Client: The target is a carboxymuconolactone decarboxylase family protein from Enterobacterales: PALANALSALSIEVAKTSIDPALKHLIDIRVSQLNGCTFCLDMHSKESKIAGERELRLYHLAAWRESPLFSAREKAALAFTEALTQIGV

The starting nanobody, numbered sequentially along its chain, is: EVQLAESGGGLVEPGGSLRLSCAASGRISDFASVGWGRQAPGKQRELVATIFSDGLIVYVDSVKGRFTISRDNAKNTVYLQMNSLKPEDTAVYYCNALTEIRPNYYRLSWGQGTQVTVSS

The two are predicted to dock like this:
């Protein structure tokens, strides 16, 4: 349908832009938590805060599913990240 | 549960191209994400490319500029155009889909895979 075609055209346009840095930081932090890498966690958390991330979002990250502080895109990305990280273990 | 069926794999020379297809049993416009992973012999399965429902596309660095993911919502099909193939791209390629099975809870489903072999 026309709506599906319009969403597909938008998807192509978004793909030509940079990944959202805030989202990349959330992904990196969550991976660090799941891997138990405190050095990685320290580094990525500091980078995220320097980039302006809210501390409360970082506090909620381990429990992102029930948090109202994350968007649908962020939750989908975090879910995907967890599934891939756990497959790797 | 979503069923995913990959096709388009094969043997190709270095520098060659292949186009993989993945047919989904559900409406892919409703999925949280669709994408491709791969697993080389003796290695862990890794991300290749993903399209999220809002159109964000992510690639692993090793394939950026060479591979292109796309989808056709009318056909419920996801594609991976693979150009400039290298021997290190040899792997079983798996289609994947992230679906929300209840609010805030997701399931990642995989197809059975299609073999891609890049060899002279």
């Amino acid at each position: 349908p026309a709506l599906a075609n319009a969403l597909s055209a938008l998807s192509i346009e978004v793909a030509k832009t940079s990944i959202d840095p805030a989202l990349k930081h959330l992904i990196d932090i969550r991976v660090s938590q799941l891997n138990g890498c405190t050095f990685c966690l320290d580094m990525h958390s500091k980078e995220s805060k320097i980039a302006g991330e809210r501390e409360l979002r970082l506090y909620h990250l381990a429990a992102w599913r029930e948090s109202p502080l994350f968007s649908a895109r962020e939750k989908a990305a975090l879910a995907f990240t967890e599934a891939l990280t756990q497959i790797g273990v | 549960e979503v069923q995913l069926a990959e096709s388009g794999g094969g043997l190709v020379e270095p520098g060659g191209s292949l186009r993989l297809s993945c047919a989904a049993s559900g409406r892919i416009s409703d999925f949280a994400s669709v994408g491709w992973g791969r697993q080389a012999p003796g290695k862990q399965r890794e991300l290749v490319a993903t399209i999220f429902s809002d159109g964000l596309i992510v690639y692993v660095d090793s394939v950026k500029g060479r591979f292109t993911i796309s989808r056709d919502n009318a056909k419920n099909t996801v594609y991976l155009q693979m150009n400039s193939l290298k021997p290190e791209d040899t792997a079983v390629y798996y289609c994947n889909a992230l679906t929300e099975i209840r609010p805030n809870y997701y399931r990642l489903s995989w197809g059975q895979g299609t073999q891609v072999t890049v060899s002279s």

Consultant: Every structure and binding outcome discussed here is a computed prediction, not a measurement.

Client: What does threonine in place of the binder's Ile57, in CDR2, do?

Consultant: It is predicted to be neutral. Ile57 has no consistent contact with the target and threonine only grazes the target's Ser18, so little seems to be at stake. The starting sequence remains the working design.

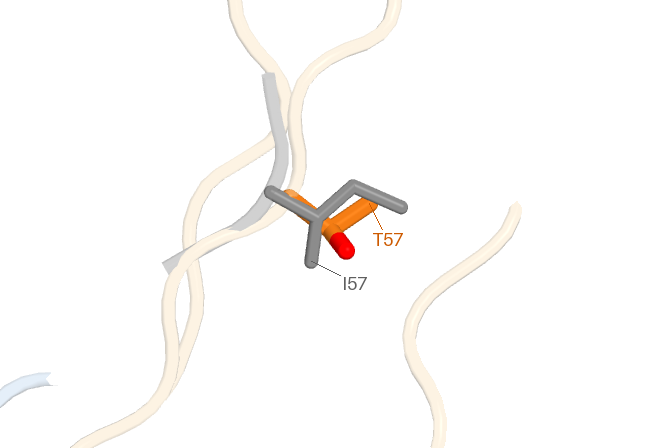
Threonine in place of Ile57, with no target residue near enough to draw; close-ups show old side chains in gray, new ones in orange and target residues in blue. Dashes in these pictures mark polar contacts in a single prediction; the text goes by what most predictions agree on, which may be fewer bonds.

Client: And glycine in place of Asn104, in CDR3?

Consultant: The variant ranks about level and is not adopted. Asn104 lies against the target's Arg65 and hydrogen bonds to that residue's backbone and to Lys75. Glycine gives these up but bonds to Arg65 through its own backbone, which suggests the asparagine side chain is dispensable.

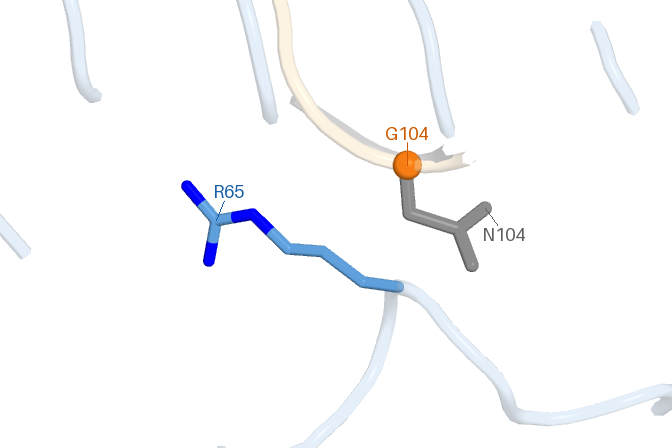
Glycine in place of Asn104, with the target's Arg65.

Client: What about tryptophan in place of Val58, in CDR2?

Consultant: Computed binding goes down, so valine stays. Val58 rests against Ile19 in a target loop, whereas the variant cannot be placed on the target with confidence. The large indole ring may not fit a spot that suits a compact side chain.

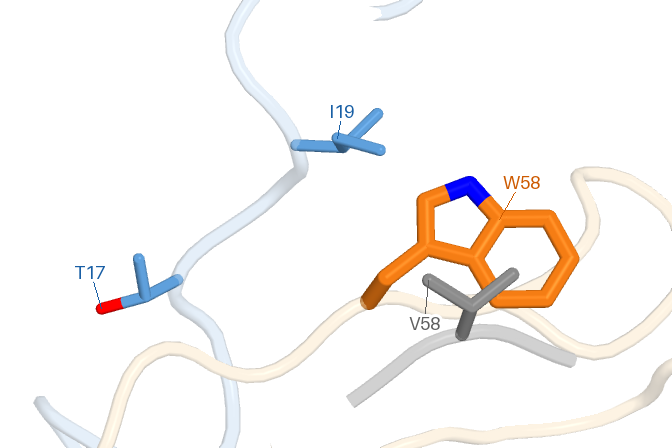
Tryptophan in place of Val58, with the target's Thr17 and Ile19.

Client: Suppose glycine replaces Tyr106, in CDR3.

Consultant: That is predicted to be deleterious. The tyrosine packs against the target's Trp64 and Ala79, and without it no reliable pose emerges. Glycine presumably leaves that nonpolar surface uncovered and may loosen the loop too, so Tyr106 is retained.

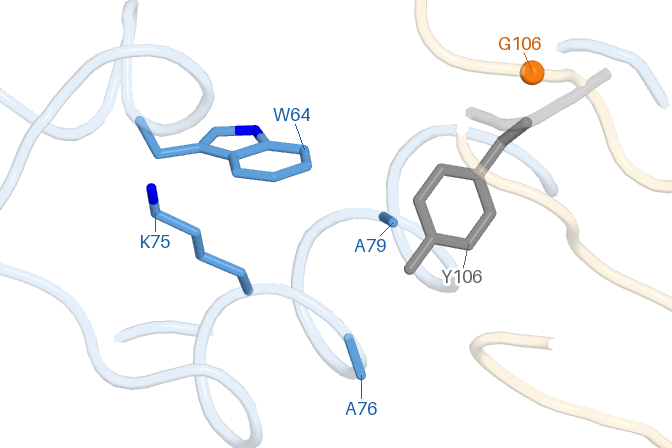
Glycine in place of Tyr106, with the target's Trp64, Lys75, Ala76 and Ala79.

Client: How does phenylalanine in place of Leu56, in CDR2, fare?

Consultant: It ranks higher and joins the working design. Both side chains lie against the target's Arg73, but a flat ring may cover the arginine more effectively. The binder's Val58 also picks up the target's Thr17, so some of the benefit could be indirect.

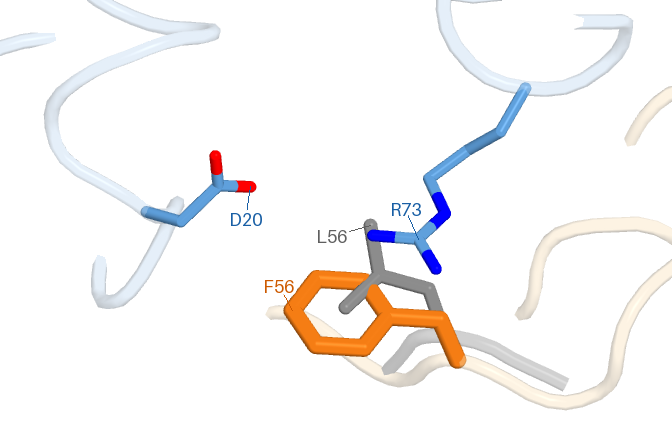
Phenylalanine in place of Leu56, with the target's Asp20 and Arg73.

Client: Now take histidine in place of Val58, threonine in place of Tyr59, phenylalanine in place of Asn96 and tryptophan in place of Asn104.

Consultant: Computed binding falls sharply, and none is kept. In the working design, Val58 touches the target's Thr17 and Ile19, and the backbone of Tyr59, in CDR2, bonds to Ser18. In CDR3, Asn96 meets the target's Phe80, and Asn104 meets Arg65 and Lys75. The variant has no trustworthy pose. Crowding by larger side chains is plausible, but no single mutation can be blamed.

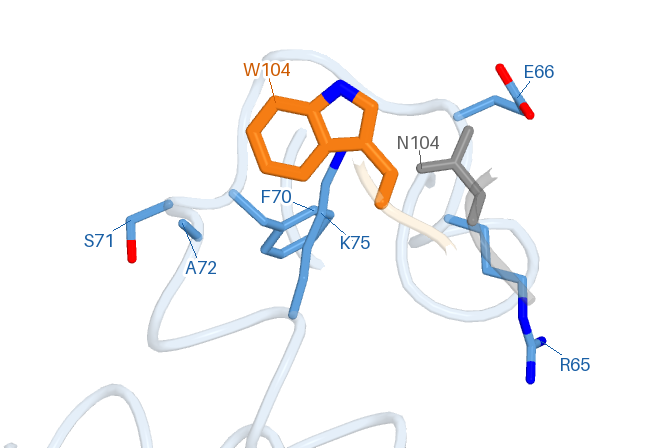
Tryptophan in place of Asn104, with target residues including Arg65, Glu66 and Lys75.

Client: What happens with glycine in place of Asp54, in CDR2?

Consultant: The mutation is predicted to be damaging, so aspartate stays. Asp54 forms a salt bridge with the target's Arg73, while glycine makes no lasting contact. The binder's Phe52 also loses Arg73, and Tyr59 loses a bond to Ser18. New contacts, from Phe52 to the target's Phe80 and from Trp110 to its Ile87, apparently cannot make up for the missing charge pair.

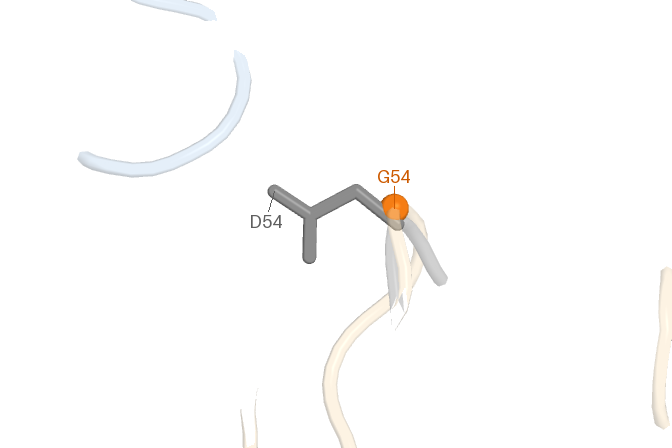
Glycine in place of Asp54, with no target residue near enough to draw.

Client: Consider glutamate in place of Ser33, proline in place of Tyr59, aspartate in place of Asn96 and isoleucine in place of Tyr105.

Consultant: This combination ranks lower and is set aside. Ser33, in CDR1, and Asn96 border the target's Phe80, Tyr59 bonds to Ser18, and Tyr105, in CDR3, leans on Arg65. With the pose now uncertain, I can only suggest causes: acidic groups are poor neighbors for a phenyl ring, and proline has no backbone amide hydrogen to donate.

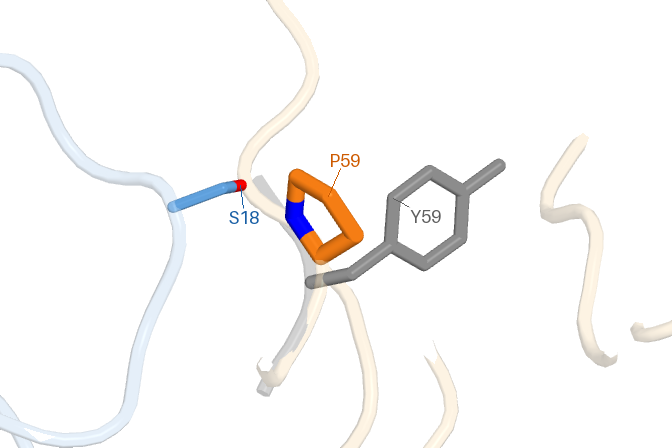
Proline in place of Tyr59, overlaid on the earlier pose, with the target's Ser18.

Client: What about leucine in place of Phe56, serine in place of Asn96, valine in place of Leu98 and asparagine in place of Tyr106?

Consultant: Together they are predicted to be strongly deleterious and are dropped. Each shrinks a side chain touching the target: Phe56 at Arg73, Asn96 at Phe80, Leu98 of CDR3 at Ala76 and Ala79, and Tyr106 at Trp64 and Ala79. No dependable pose remains, probably because so much packing goes at once.

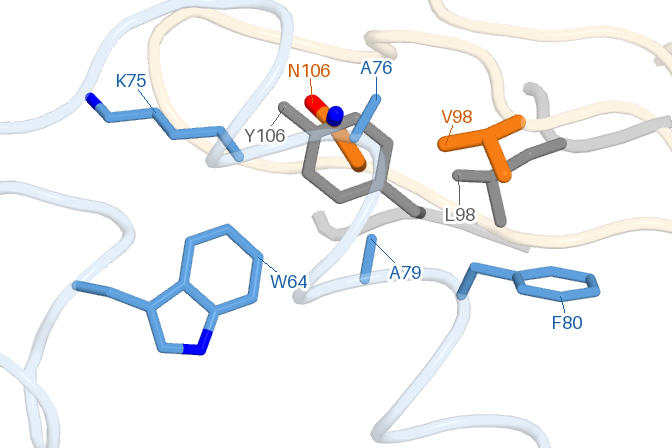
Asparagine in place of Tyr106 and valine in place of Leu98, with the target's Trp64, Lys75, Ala76, Ala79 and Phe80.

Client: And threonine in place of Asp54, tryptophan in place of Phe56, and aspartate in place of both Asn96 and Leu108?

Consultant: The variant ranks far lower, and the working design stands. Asp54 and Phe56 normally hold the target's Arg73, Asn96 touches Phe80, and Leu108, in CDR3, covers Phe80, Ala83 and Leu84. There is no confident structure to inspect, but removing the salt bridge and putting charges against a hydrophobic patch could both contribute.

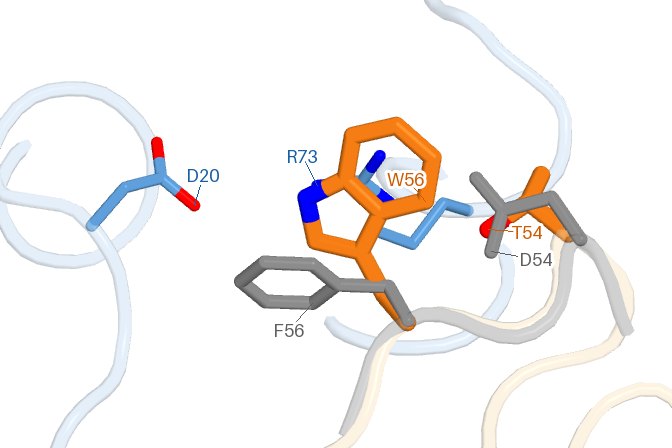
Tryptophan in place of Phe56 and threonine in place of Asp54, overlaid on the earlier pose, with the target's Asp20 and Arg73.

Client: Take leucine in place of both Ile28 and Phe56, with glycine in place of both Asp54 and Asn104.

Consultant: Computed binding drops steeply, so these are left behind, and the pose is unresolved. Ile28, in CDR1, has no regular target contact, and glycine at 104, by the target's Arg65, was tolerated alone. Suspicion therefore falls on positions 54 and 56, where the mutations remove the salt bridge to the target's Arg73 and undo the earlier gain beside it.

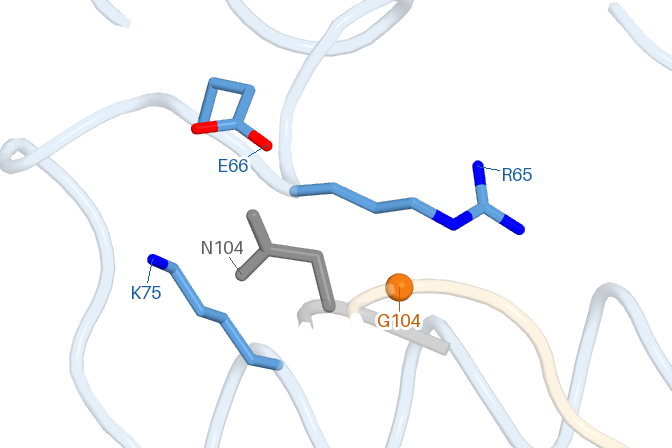
Glycine in place of Asn104, with the target's Arg65, Glu66 and Lys75.

Client: What does phenylalanine in place of Leu98 do alone?

Consultant: It is predicted to be severely damaging, and leucine stays. Leu98 sits against Ala76 and Ala79 on a target helix, while the phenylalanine variant finds no convincing pose. Both residues are hydrophobic, so shape is the likely problem: the helix may lie too close for a rigid ring.

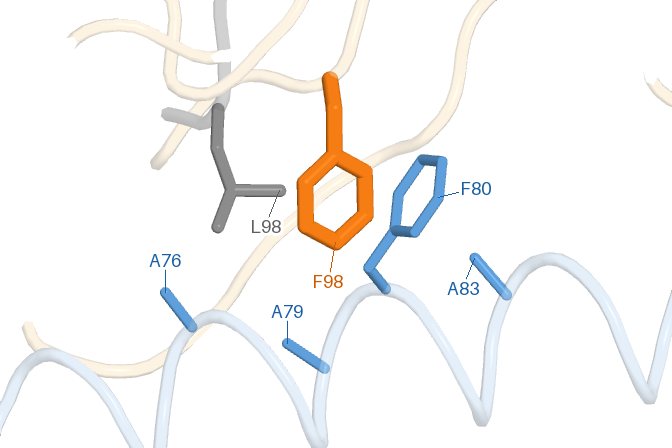
Phenylalanine in place of Leu98, with the target's Ala76, Ala79, Phe80 and Ala83.

Client: And leucine in place of Ser33?

Consultant: Computed binding goes up, and Leu33 enters the working design. Serine only brushes the target's Phe80, whereas leucine packs against both Phe80 and Ala76. The longer, nonpolar side chain seems to fill space over the helix that serine leaves open.

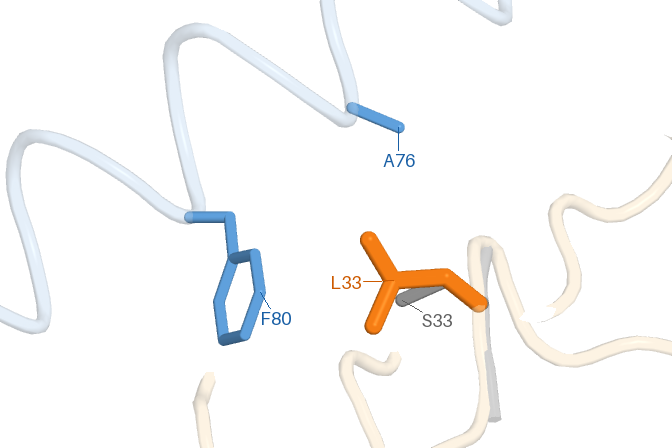
Leucine in place of Ser33, with the target's Ala76 and Phe80.

Client: What of isoleucine in place of Phe56, aspartate in place of Tyr59, leucine in place of Ile101 and glycine in place of Asn104?

Consultant: The set is predicted to be advantageous, and all of it is carried forward. Ile56 still packs on the target's Arg73, so a ring is not required there. Asp59 keeps the backbone bonds to the target's Ser18 and adds a side-chain hydrogen bond. Position 101, in CDR3, has no stable contact either way, and Gly104 retains a backbone bond to the target's Arg65 while losing asparagine's other contacts. The binder's Asn96 and Trp110 also gain packing on the target's Phe80 and Leu84, respectively. The added bond to Ser18 is an attractive explanation, but no variant isolates it.

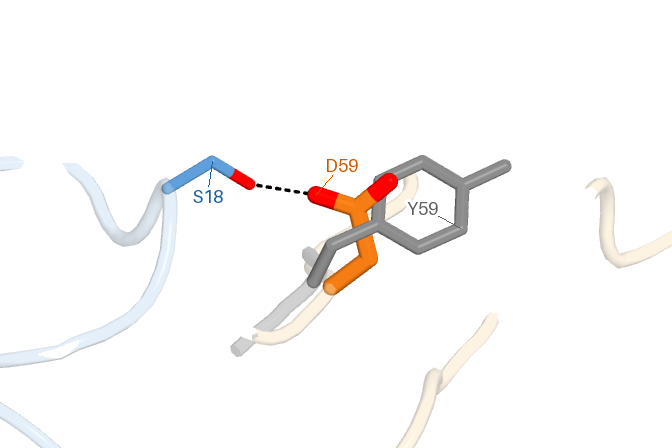
Aspartate in place of Tyr59, with the target's Ser18.

Client: How about asparagine in place of Leu108?

Consultant: It ranks much lower and is not kept. Leucine covers the target's Phe80, Ala83 and Leu84, while the polar asparagine scarcely reaches Ala83. The binder shifts, with Tyr106 gaining the target's Ala76 but Asp59 losing its bonds to Ser18. Leu108 thus appears to anchor the whole pose.

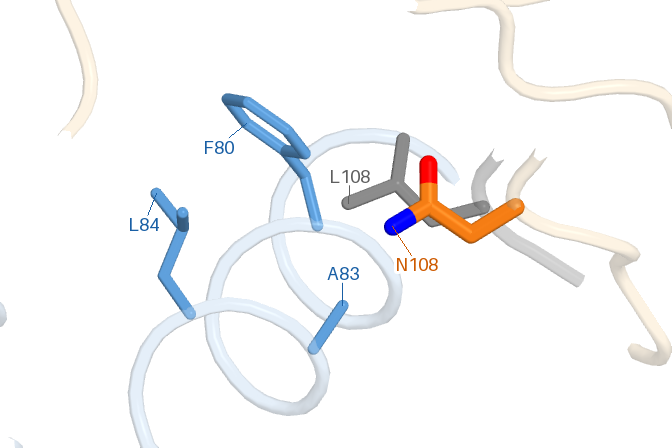
Asparagine in place of Leu108, with the target's Phe80, Ala83 and Leu84.

Client: Suppose threonine replaces Phe52, asparagine replaces Asp54, aspartate replaces Gly104 and phenylalanine replaces Tyr106.

Consultant: The result is predicted to be highly deleterious, so the working design is unchanged. There, Phe52 of CDR2 spans the target's Arg73, Ala76 and Ala77, Asp54 pairs with Arg73, Gly104 bonds to Arg65, and Tyr106 contacts Trp64, Lys75 and Ala79. The variant lacks a credible pose. Losing both a ring and a charge around Arg73 could explain this, though the CDR3 mutations cannot be cleared.

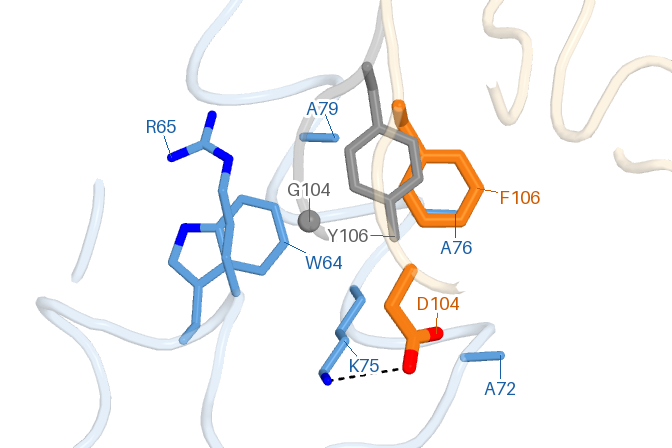
Phenylalanine in place of Tyr106 and aspartate in place of Gly104, with target residues including Trp64, Arg65, Lys75 and Ala79.

Client: What about histidine in place of Tyr105?

Consultant: It is predicted to be tolerated, without a gain that would displace tyrosine. Tyr105 rests on the target's Arg65, and histidine makes no persistent contact, which suggests this packing contributes little.

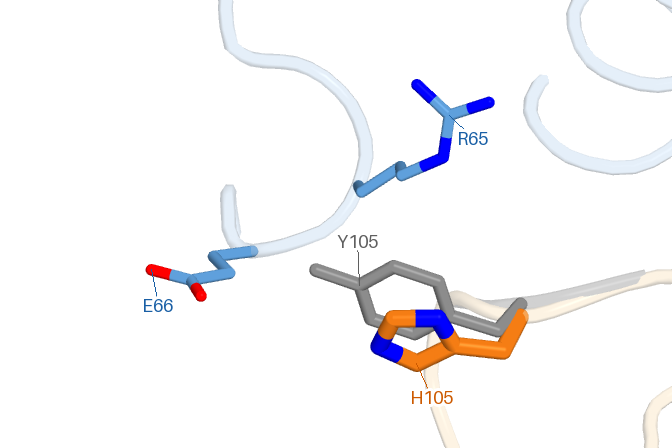
Histidine in place of Tyr105, with the target's Arg65 and Glu66.

Client: And serine back in place of Leu33?

Consultant: Computed binding goes down, so Leu33 stays. Serine gives up the target's Ala76 and only skims Phe80. The binder's Leu98 trades the target's Phe80 for Ala79, and Trp110 loses Leu84. This supports the idea that leucine at 33 helps seat the binder on the helix.

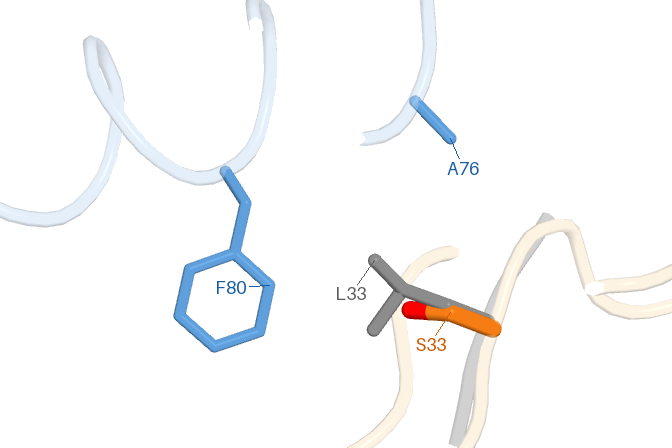
Serine in place of Leu33, with the target's Ala76 and Phe80.

Client: What does glutamine in place of Tyr105 do?

Consultant: The ranking is essentially unchanged, and tyrosine remains. Like histidine, glutamine loses the contact with the target's Arg65, while the binder's Leu98 picks up the target's Ala79. Position 105 appears not to need an aromatic ring.

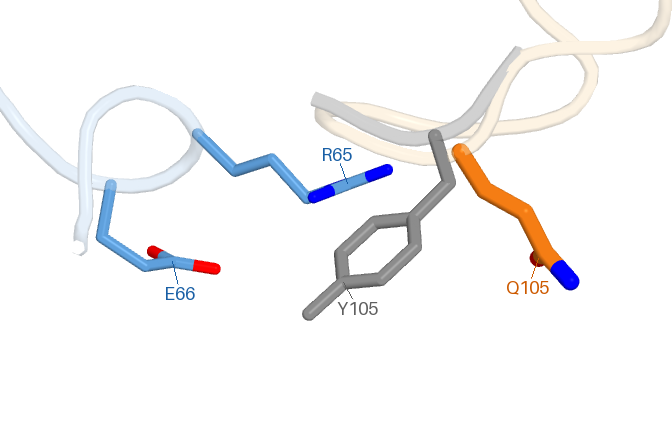
Glutamine in place of Tyr105, with the target's Arg65 and Glu66.

Client: Which design ranks highest overall?

Consultant: The one carrying Leu33, Ile56, Asp59, Leu101 and Gly104: EVQLAESGGGLVEPGGSLRLSCAASGRISDFALVGWGRQAPGKQRELVATIFSDGIIVDVDSVKGRFTISRDNAKNTVYLQMNSLKPEDTAVYYCNALTELRPGYYRLSWGQGTQVTVSS

It ranks far above the start, although its modelled interface is only moderately confident.

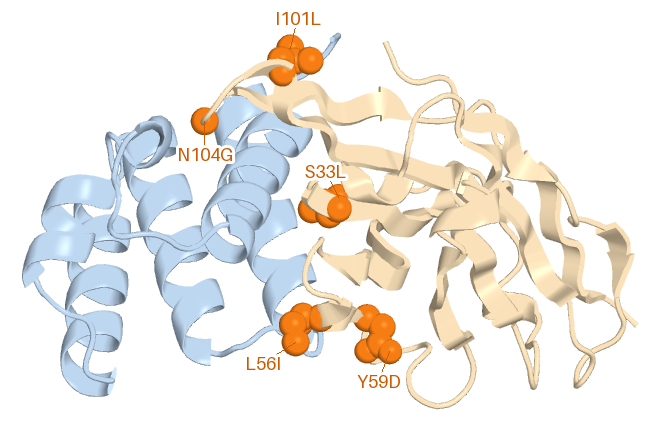
The final complex, with the target in pale blue, the binder in pale orange and side chains that differ from the start as orange spheres.

Client: So what does this target want from a binder?

Consultant: The predictions favor close-fitting hydrophobic cover for the target helix running through Ala76, Phe80, Ala83 and Leu84. Leucines at binder positions 33, 98 and 108 provide it, alongside Phe52 and the framework's Leu47 and Trp110. They also favor a large side chain such as Tyr106 against the target's Trp64 and Ala79, and an acidic residue at 54 for its Arg73, with nonpolar packing from 56. At the target loop spanning Thr17 to Ile19, they favor compact Val58 and a residue at 59 that preserves backbone bonding to Ser18. Aspartate does so, though its benefit is seen only in combination.

There is some freedom at binder positions 57, 104 and 105. The changes to avoid, on these predictions, are bulky rings at 58 or 98, polar side chains at 33 or 108, and stripping away Tyr106 or the charge at 54.